User: The target is a DUF4176 domain-containing protein from Bacillus: MKVIVESIETKGENLFVVGNLKAYQVYGYLIDADVYFELGPSFKGRFYFPGEQEMSFSKAEKKIRELFTEQKGD

The starting antibody Fv, numbered sequentially along each chain (H: and L:), is: VH: QVQLVQSGAEVKKPGASVKVSCKASGYSVTERSLHWVRQAPGQGLEWMGRIGNFLGDAKYAPRLQDRVTMTRDTSTSTVYMELSSLRSEDTAVYYCARLSRLYNNYWGQGTTVTVSS VL: DVVMTQSPLSLPVTLGQPASISCKSSQSLQDDDGYTYLNWFQQRPGQSPRRLIYWVSERASGVPDRFSGSGSGTDFTLKISRVEAEDVGVYYCMQRLDNSVTFGQGTRLEIK

This is the structural model for those sequences.
């Protein structure tokens, strides 16, 4: 199985204190990726991973791969 | 057949802004991110940034981030690049492009922006 | 940021002879998936760029087999086995490790 992450976007919101911008709250990451299976099927996927503080292309590829493989005692 | 069709050439004075459009056909701008790349006369390609397909969140090249804004209109499948506080060194051909990590890449025809007194 | 450095910047070549272009990156372009996200682009005079090579050595659809790519880690090479008149243009390497993109400076190939 081959996972090709095309892009990552951050989902979050601005936090204001007394009308002033104070911080940006990250809720999760939106992933645009293509998934190719060994026997030929493929699809374009849109993935959401809530609760993550950081995301990289490598981490996203790993997390998506884990969705389609046998669990290892998560 | 994916196509990216850009707006026409522009002539601007220093200090003005320019807004270049890129209309996607054969797919929706909500399906893939789009990148903007410019090329000054006789120079190489310079990545300016990209606009995301989910929320339209943009990431800009650090050199340009204080002057560039990328937006989209999903109802017309069009993305926009606006560059403010123009200088003579911003004279370039501006391309929109779909830059896949693996498969087909698509480029607009380019938009010439000339900044002169 | 990943810096991409090409050499030579100007490459005059006799028609029918081989050409070789080098590209070096400031960091490894290999991702954890084992693939290396190094691309080569060709820009013919007056045209938009087009991709020739992805994953270091894979030819894009419709690219003649006289174009080949090689390399690993941070050092990459584009070769044209027999230069033809239609190969005149500027060649760029490009990295695509993440949302961002970096191009090399370009190598101008000319027939001498």
């Amino acid at each position: 199985m081959k996972v090709i992450v095309e892009s990552i976007e951050t989902k979050g919101e601005n936090l204001f204190v007394v009308g002033n911008l104070k911080a940006y709250q990250v809720y999760g990451y939106l992933i645009d990726a293509d998934v190719y299976f060994e026997l030929g099927p493929s699809f374009k996927g849109r993935f959401y991973f809530p609760g993550e503080q950081e995301m990289s292309f490598s981490k996203a590829e790993k997390k998506i791969r884990e969705l389609f493989t046998e669990q290892k005692g998560d | 057949q994916v196509q990216l069709v850009q707006s026409g050439a522009e002539v601007k004075k220093p200090g003005a802004s320019v807004k270049v459009s890129c209309k996607a056909s054969g797919y929706s701008v909500t399906e893939r991110s789009l990148h903007w790349v410019r090329q000054a006369p006789g120079q190489g390609l310079e990545w300016m940034g990209r606009i995301g397909n989910f929320l339209g969140d943009a990431k800009y090249a650090p050199r340009l981030q204080d002057r560039v804004t990328m937006t989209r209109d999903t109802s017309t499948s069009t993305v926009y690049m606006e560059l403010s506080s123009l200088r003579s060194e911003d004279t370039a051909v501006y391309y929109c492009a779909r830059l896949s990590r693996l498969y087909n890449n698509y480029w607009g025809q380019g938009t010439t922006v000339t900044v002169s007194s | 940021d990943v810096v991409m450095t090409q050499s030579p910047l100007s490459l005059p070549v006799t028609l029918g002879q081989p050409a070789s272009i080098s590209c070096k990156s400031s960091q490894s372009l290999q991702d954890d998936d084992g693939y290396t996200y190094l691309n080569w682009f060709q820009q013919r005079p007056g045209q938009s760029p087009r991709r020739l090579i992805y994953w270091v050595s894979e030819r894009a659809s419709g690219v003649p087999d006289r174009f080949s790519g090689s390399g690993s880690g941070t050092d990459f090479t584009l070769k044209i086995s027999r230069v033809e008149a239609e190969d005149v243009g500027v060649y760029y390497c490009m990295q695509r490790l993440d949302n961002s993109v970096t191009f090399g400076q370009g190598t101008r190939l000319e027939i001498k």

Advisor: Every structure and change in binding here is predicted, not measured.

User: H:Phe54 rests against the target's Glu9, Leu30, Ile31, Asp32 and Arg46. Which way does H:F54R shift affinity?

Advisor: Upward; affinity likely rises. Arginine keeps a backbone hydrogen bond to target Glu9 and adds a salt bridge to Asp32, which probably outweighs repulsion from nearby Arg46. This becomes the working design.

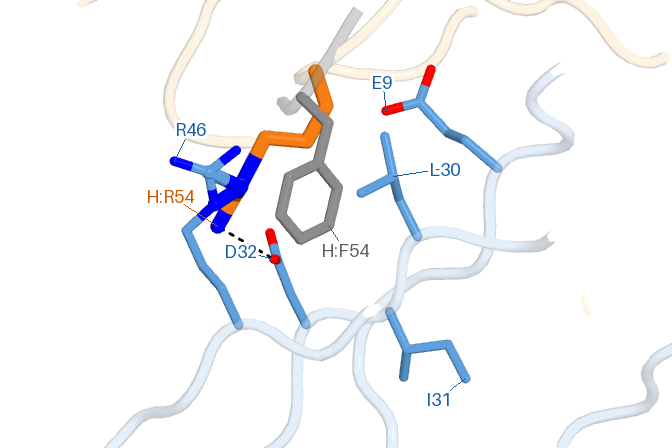
H:F54R near target Glu9, Asp32 and Arg46, with the old side chain gray, the new orange and target residues blue. Here and below, any dashes link polar atoms that lie close in one sampled model; only those that persist from model to model count as bonds in the text.

User: H:Arg101 hydrogen-bonds to target Val5 and Glu6 and leans on Phe57. Suppose H:R101Y is introduced. What happens to binding?

Advisor: It probably weakens sharply, and no reliable pose emerges. Tyrosine may be unable to replace arginine's bond to the target backbone.

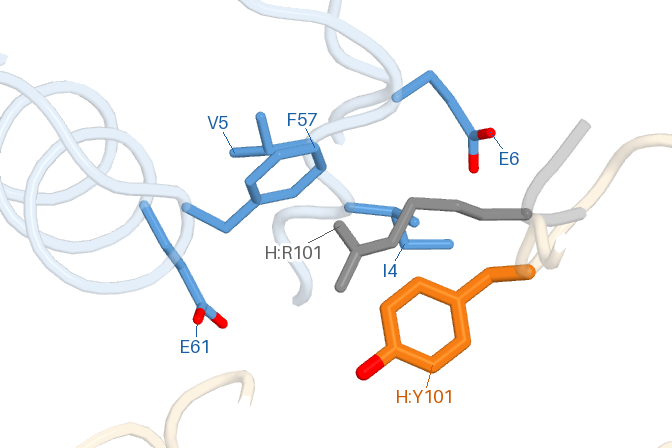
H:R101Y beside target Val5, Glu6 and Phe57.

User: L:Trp55 lies against target Ile4. Does L:W55L make a poorer binder?

Advisor: Yes, a far poorer one is predicted, with no clear placement. Leucine is also hydrophobic, but the broad ring may be needed to reach the target or support neighboring loops.

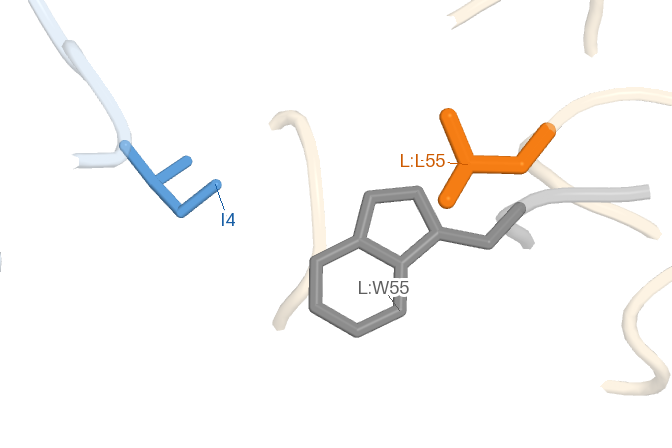
L:W55L next to target Ile4.

User: H:Asn53 hydrogen-bonds to target Asp32 and, through its backbone, Glu9. Predict how H:N53Y shifts affinity.

Advisor: Downward; it likely drops steeply. The complex cannot be modelled confidently, perhaps because the ring crowds this part of CDR-H2.

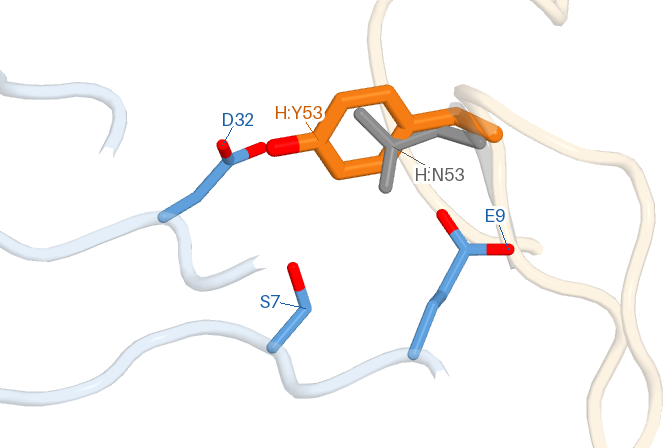
H:N53Y laid onto the earlier pose, with target Ser7, Glu9 and Asp32.

User: Suppose H:N53K replaces that asparagine instead. What happens?

Advisor: Binding probably weakens greatly, again without a trustworthy pose. A positive charge seems suited to the acidic neighbors, but lysine may be too long.

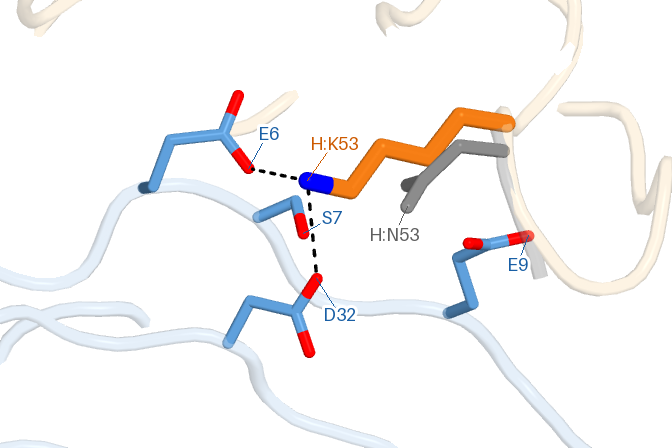
H:N53K near target Ser7, Glu9 and Asp32.

User: H:Glu31 has no steady contact, H:Arg54 pairs with target Asp32, H:Leu55 touches Lys11 and Leu30, and H:Asp57 bonds to Glu9 and Thr10. Is H:E31N + H:R54Y + H:L55H + H:D57S a poorer binder?

Advisor: Yes, likely much poorer. H:Asn31 only grazes the target, H:Tyr54 and H:His55 still touch Leu30, and H:Ser57 bonds to Glu9. Losing the Asp32 salt bridge and Lys11 packing may contribute, but no mutation is isolated.

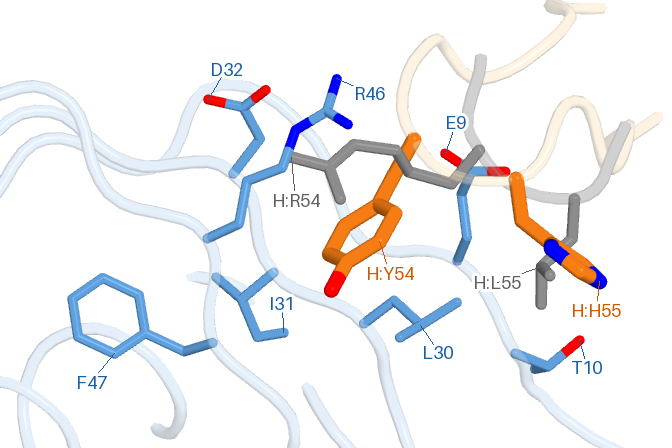
H:R54Y + H:L55H among target Glu9, Leu30 and Asp32.

User: H:Tyr103 sits against target Asp34 and hydrogen-bonds to it. Which way does H:Y103Q move affinity?

Advisor: Downward, by prediction. Glutamine makes no lasting contact, although H:Arg32 pairs with Asp34 instead. A rigid ring probably positions a hydrogen-bond donor better than a flexible chain does.

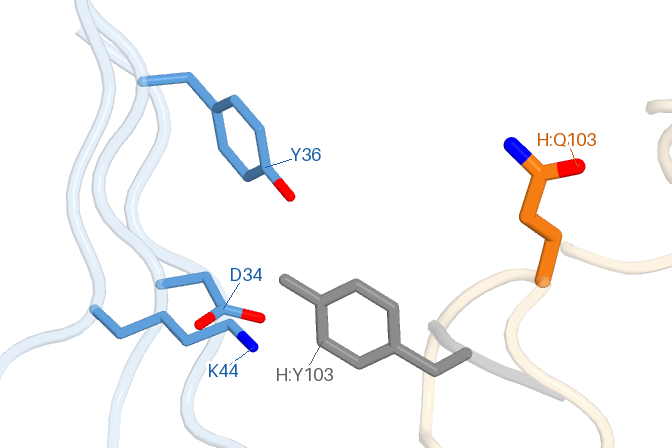
H:Y103Q beside target Asp34, Tyr36 and Lys44.

User: L:Asn99 bonds to the backbone of target Ile8 and touches Phe57. What happens to binding with L:N99D?

Advisor: Probably little change. Aspartate keeps the Phe57 contact and loses the Ile8 bond, while L:Asp32 gains a possibly compensating salt bridge to target Lys62. The mutation is not kept.

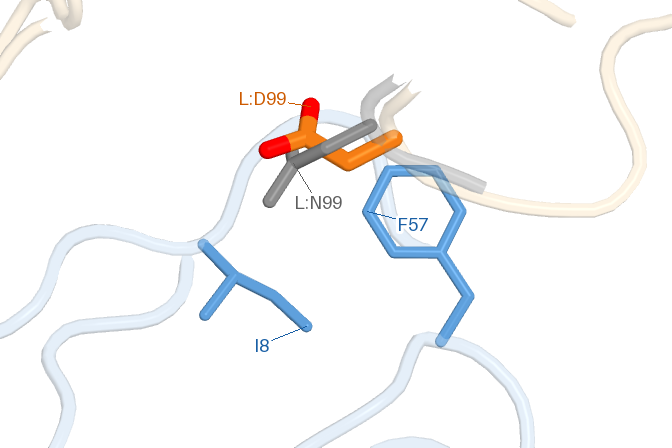
L:N99D with target Ile8 and Phe57.

User: The backbone of H:Gly56 bonds to target Glu9. With H:G56D present, is the binder poorer?

Advisor: Yes, weaker binding is expected. The bond disappears, leaving only a glancing contact. Aspartate may repel Glu9 or strain a turn that suits glycine.

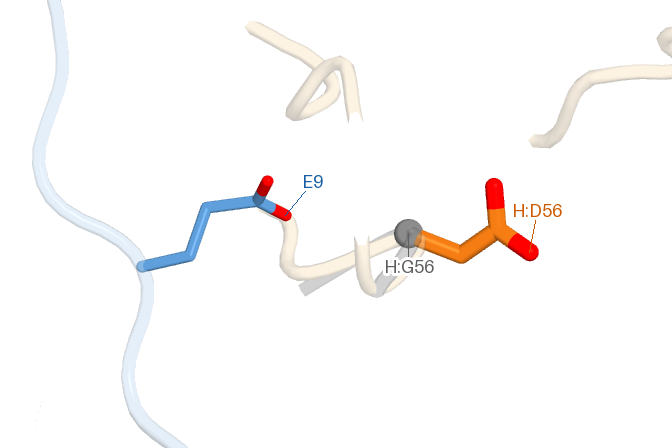
H:G56D next to target Glu9.

User: H:Gly52 grazes target Glu9, L:Arg96 grazes Glu6 and Phe57, H:Arg54 pairs with Asp32, and L:Asn99 bonds to Ile8. Predict the direction for H:G52N + H:R54Y + L:R96Y + L:N99F.

Advisor: Downward; affinity likely falls a long way, and no dependable pose is found. Added bulk or lost positive charge could be responsible, but the effects cannot be separated.

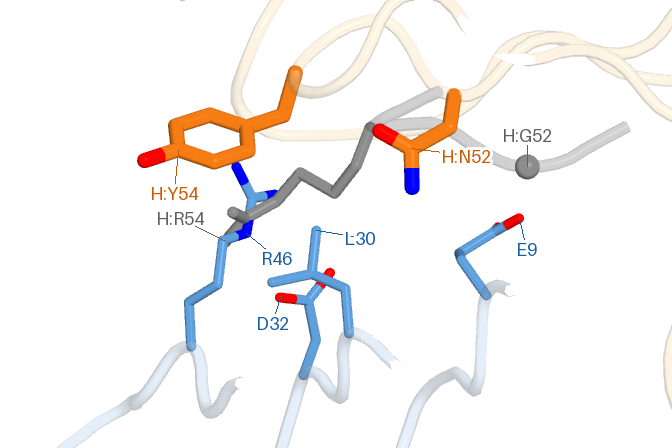
H:G52N + H:R54Y near target Glu9, Leu30 and Asp32.

User: H:Gly52, H:Asn53, H:Arg54 and H:Asp57 surround target Glu9, the middle pair also holding Asp32. What does H:G52N + H:N53P + H:R54S + H:D57T do to binding?

Advisor: It probably weakens severely, leaving the binder's position uncertain. Proline lacks a backbone NH to donate and serine cannot form a salt bridge, though any of these mutations might contribute.

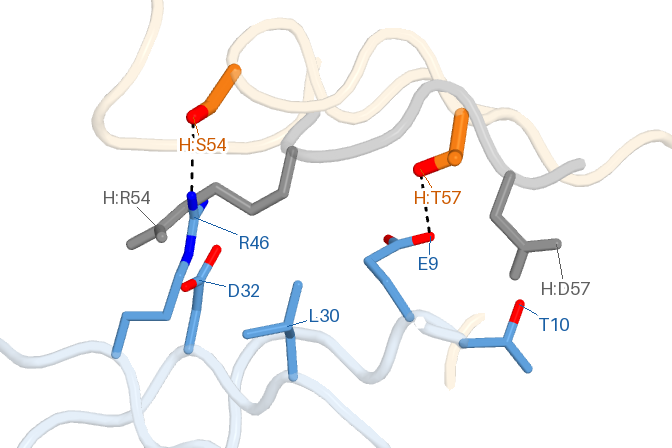
H:R54S + H:D57T beside target Glu9, Thr10 and Asp32.

User: L:Asp33 contacts target Lys2 and Val3 and forms a salt bridge with Arg65, close to Glu61. Does L:D33Q make a poorer binder?

Advisor: No, a better one is predicted. Glutamine hydrogen-bonds to target Lys2, Val3 and Arg65 and rests against Glu61. It plausibly relieves repulsion from Glu61 while preserving polar contacts. The mutation joins H:F54R in the working design.

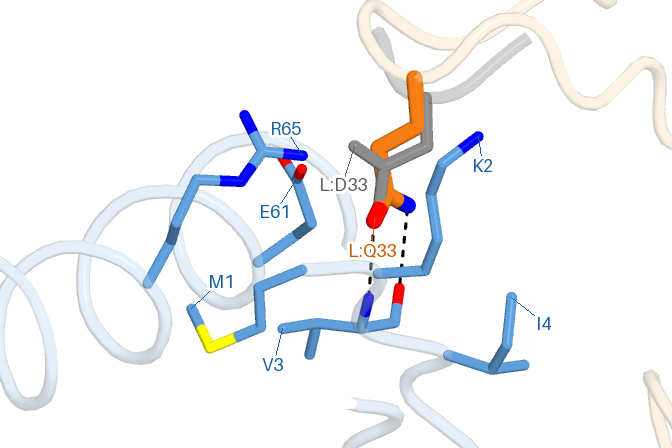
L:D33Q among target Lys2, Val3, Glu61 and Arg65.

User: H:Gly52 only brushes target Glu9. Which way does H:G52N alone shift affinity?

Advisor: Downward, and likely by a lot. No convincing pose remains to explain it, but the loop may need glycine's small size or flexibility. This mutation could suffice to account for both earlier variants containing it.

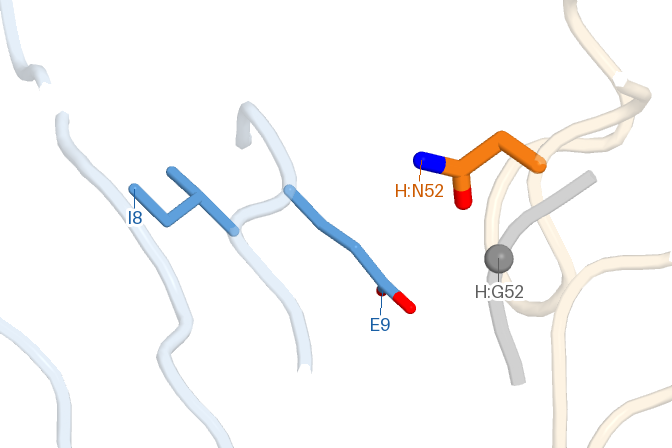
H:G52N near target Ile8 and Glu9.

User: H:Leu55 touches target Lys11 and Leu30, H:Asp57 sits against Glu9, H:Tyr103 bonds to Asp34, and L:Asn99 to Ile8. Suppose H:L55R + H:D57T + H:Y103H + L:N99E is introduced. What happens?

Advisor: Binding likely improves. H:Arg55 adds hydrogen bonds to target Thr10 and Tyr24, and H:Thr57 bonds to Glu9 without a competing negative charge. H:His103 retains the Asp34 bond and L:Glu99 the Ile8 bond. Less repulsion at Glu9 may help, but this variant cannot assign credit. All these mutations enter the working design.

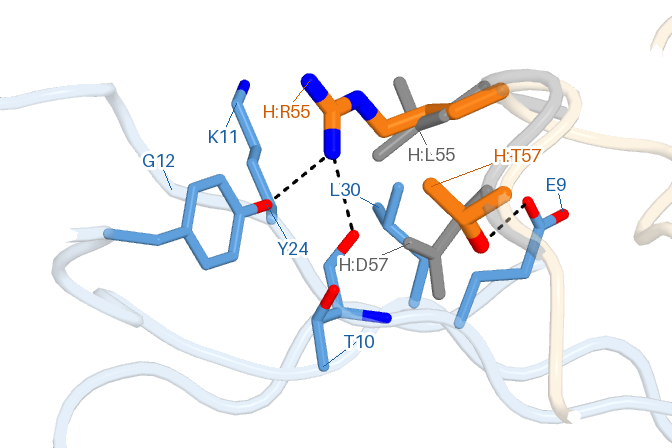
H:L55R + H:D57T with target Glu9, Thr10, Lys11 and Tyr24.

User: H:Asn53 now bonds to target Ser7, Glu9 and Asp32. Is the binder poorer with H:N53S?

Advisor: No, it is predicted to be about as good. Serine loses Ser7 but keeps the other bonds, suggesting that a small polar residue fits where tyrosine and lysine do not. Asparagine stays.

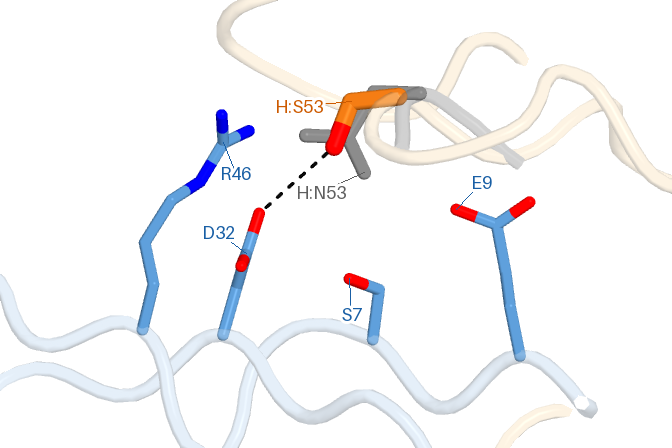
H:N53S beside target Ser7, Glu9 and Asp32.

User: H:Arg101 now pairs with target Glu61 as well as contacting Val5, Glu6 and Phe57. Predict how H:R101Y shifts affinity in this setting.

Advisor: Downward; a large drop is again expected, with no settled pose. The gains elsewhere apparently cannot replace arginine's reach and charge.

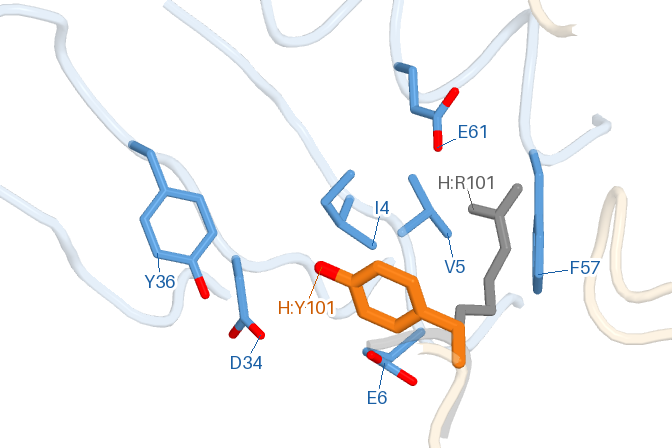
H:R101Y laid onto the earlier pose, with target Val5, Glu6, Phe57 and Glu61.

User: L:Asp98 lies against target Ser56 and Phe57, bonding to the latter's backbone. What happens to binding with L:D98M?

Advisor: Probably very little. Methionine merely skims Phe57, so the lost contacts seem to contribute little overall. The working design keeps aspartate.

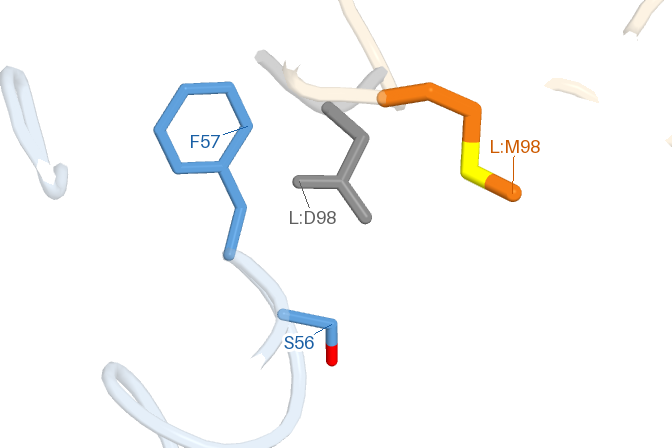
L:D98M near target Ser56 and Phe57.

User: H:Arg55 bonds to target Glu9, Thr10 and Tyr24 and touches Lys11 and Leu30. Does reverting it with H:R55L make a poorer binder?

Advisor: No, predicted binding is about the same. Leucine keeps the packing and the backbone bond to Glu9, so arginine's extra bonds appear dispensable, and the earlier gain probably owes more to the accompanying mutations. Arginine stays.

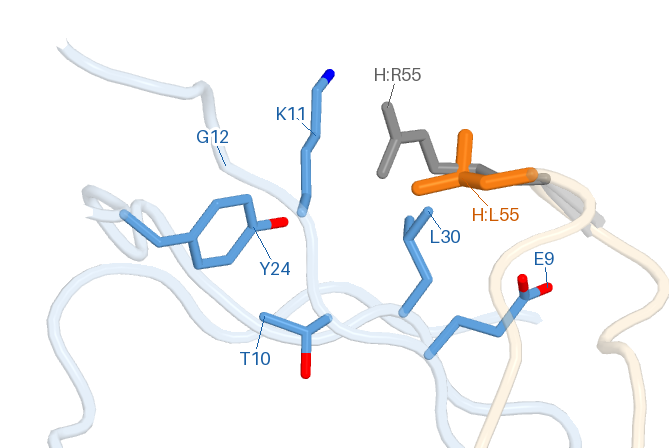
H:R55L among target Glu9, Lys11, Tyr24 and Leu30.

User: Which design is best overall?

Advisor: The one carrying H:F54R + H:L55R + H:D57T + H:Y103H + L:D33Q + L:N99E. It is predicted to bind far better than the start, with moderate confidence in its interface.

Its sequence is: VH: QVQLVQSGAEVKKPGASVKVSCKASGYSVTERSLHWVRQAPGQGLEWMGRIGNRRGTAKYAPRLQDRVTMTRDTSTSTVYMELSSLRSEDTAVYYCARLSRLHNNYWGQGTTVTVSS VL: DVVMTQSPLSLPVTLGQPASISCKSSQSLQDDQGYTYLNWFQQRPGQSPRRLIYWVSERASGVPDRFSGSGSGTDFTLKISRVEAEDVGVYYCMQRLDESVTFGQGTRLEIK

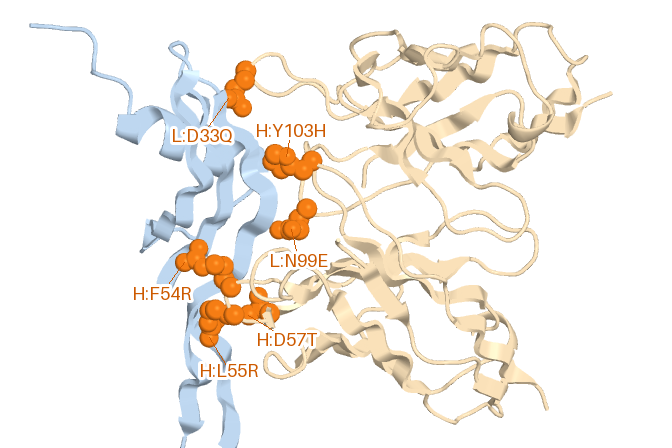
The final complex, with the target pale blue, the binder pale orange and side chains differing from the start as orange spheres.

User: What does this target want from a binder?

Advisor: The predictions favor meeting its acidic residues with positive or neutral hydrogen-bonding side chains. CDR-H2 cradles target Glu9 with its backbone and does best with glycine at H:52 and H:56, a small polar residue at H:53, and H:Arg54 facing target Asp32. Leucine or arginine serves at H:55, while threonine at H:57 is supported only in combination.

In CDR-H3, they favor H:Arg101 against target Val5, Glu6 and Glu61, and a hydrogen-bonding ring at H:103 for Asp34. In the light chain, they favor L:Trp55 over target Ile4 and neutral L:Gln33 beside Glu61, with more freedom at L:98 and L:99.

They argue against bulk at H:53, replacing either glycine, trading away H:Arg101 or L:Trp55, glutamine at H:103, and aspartate at H:56 or L:33, where it sits beside a target glutamate.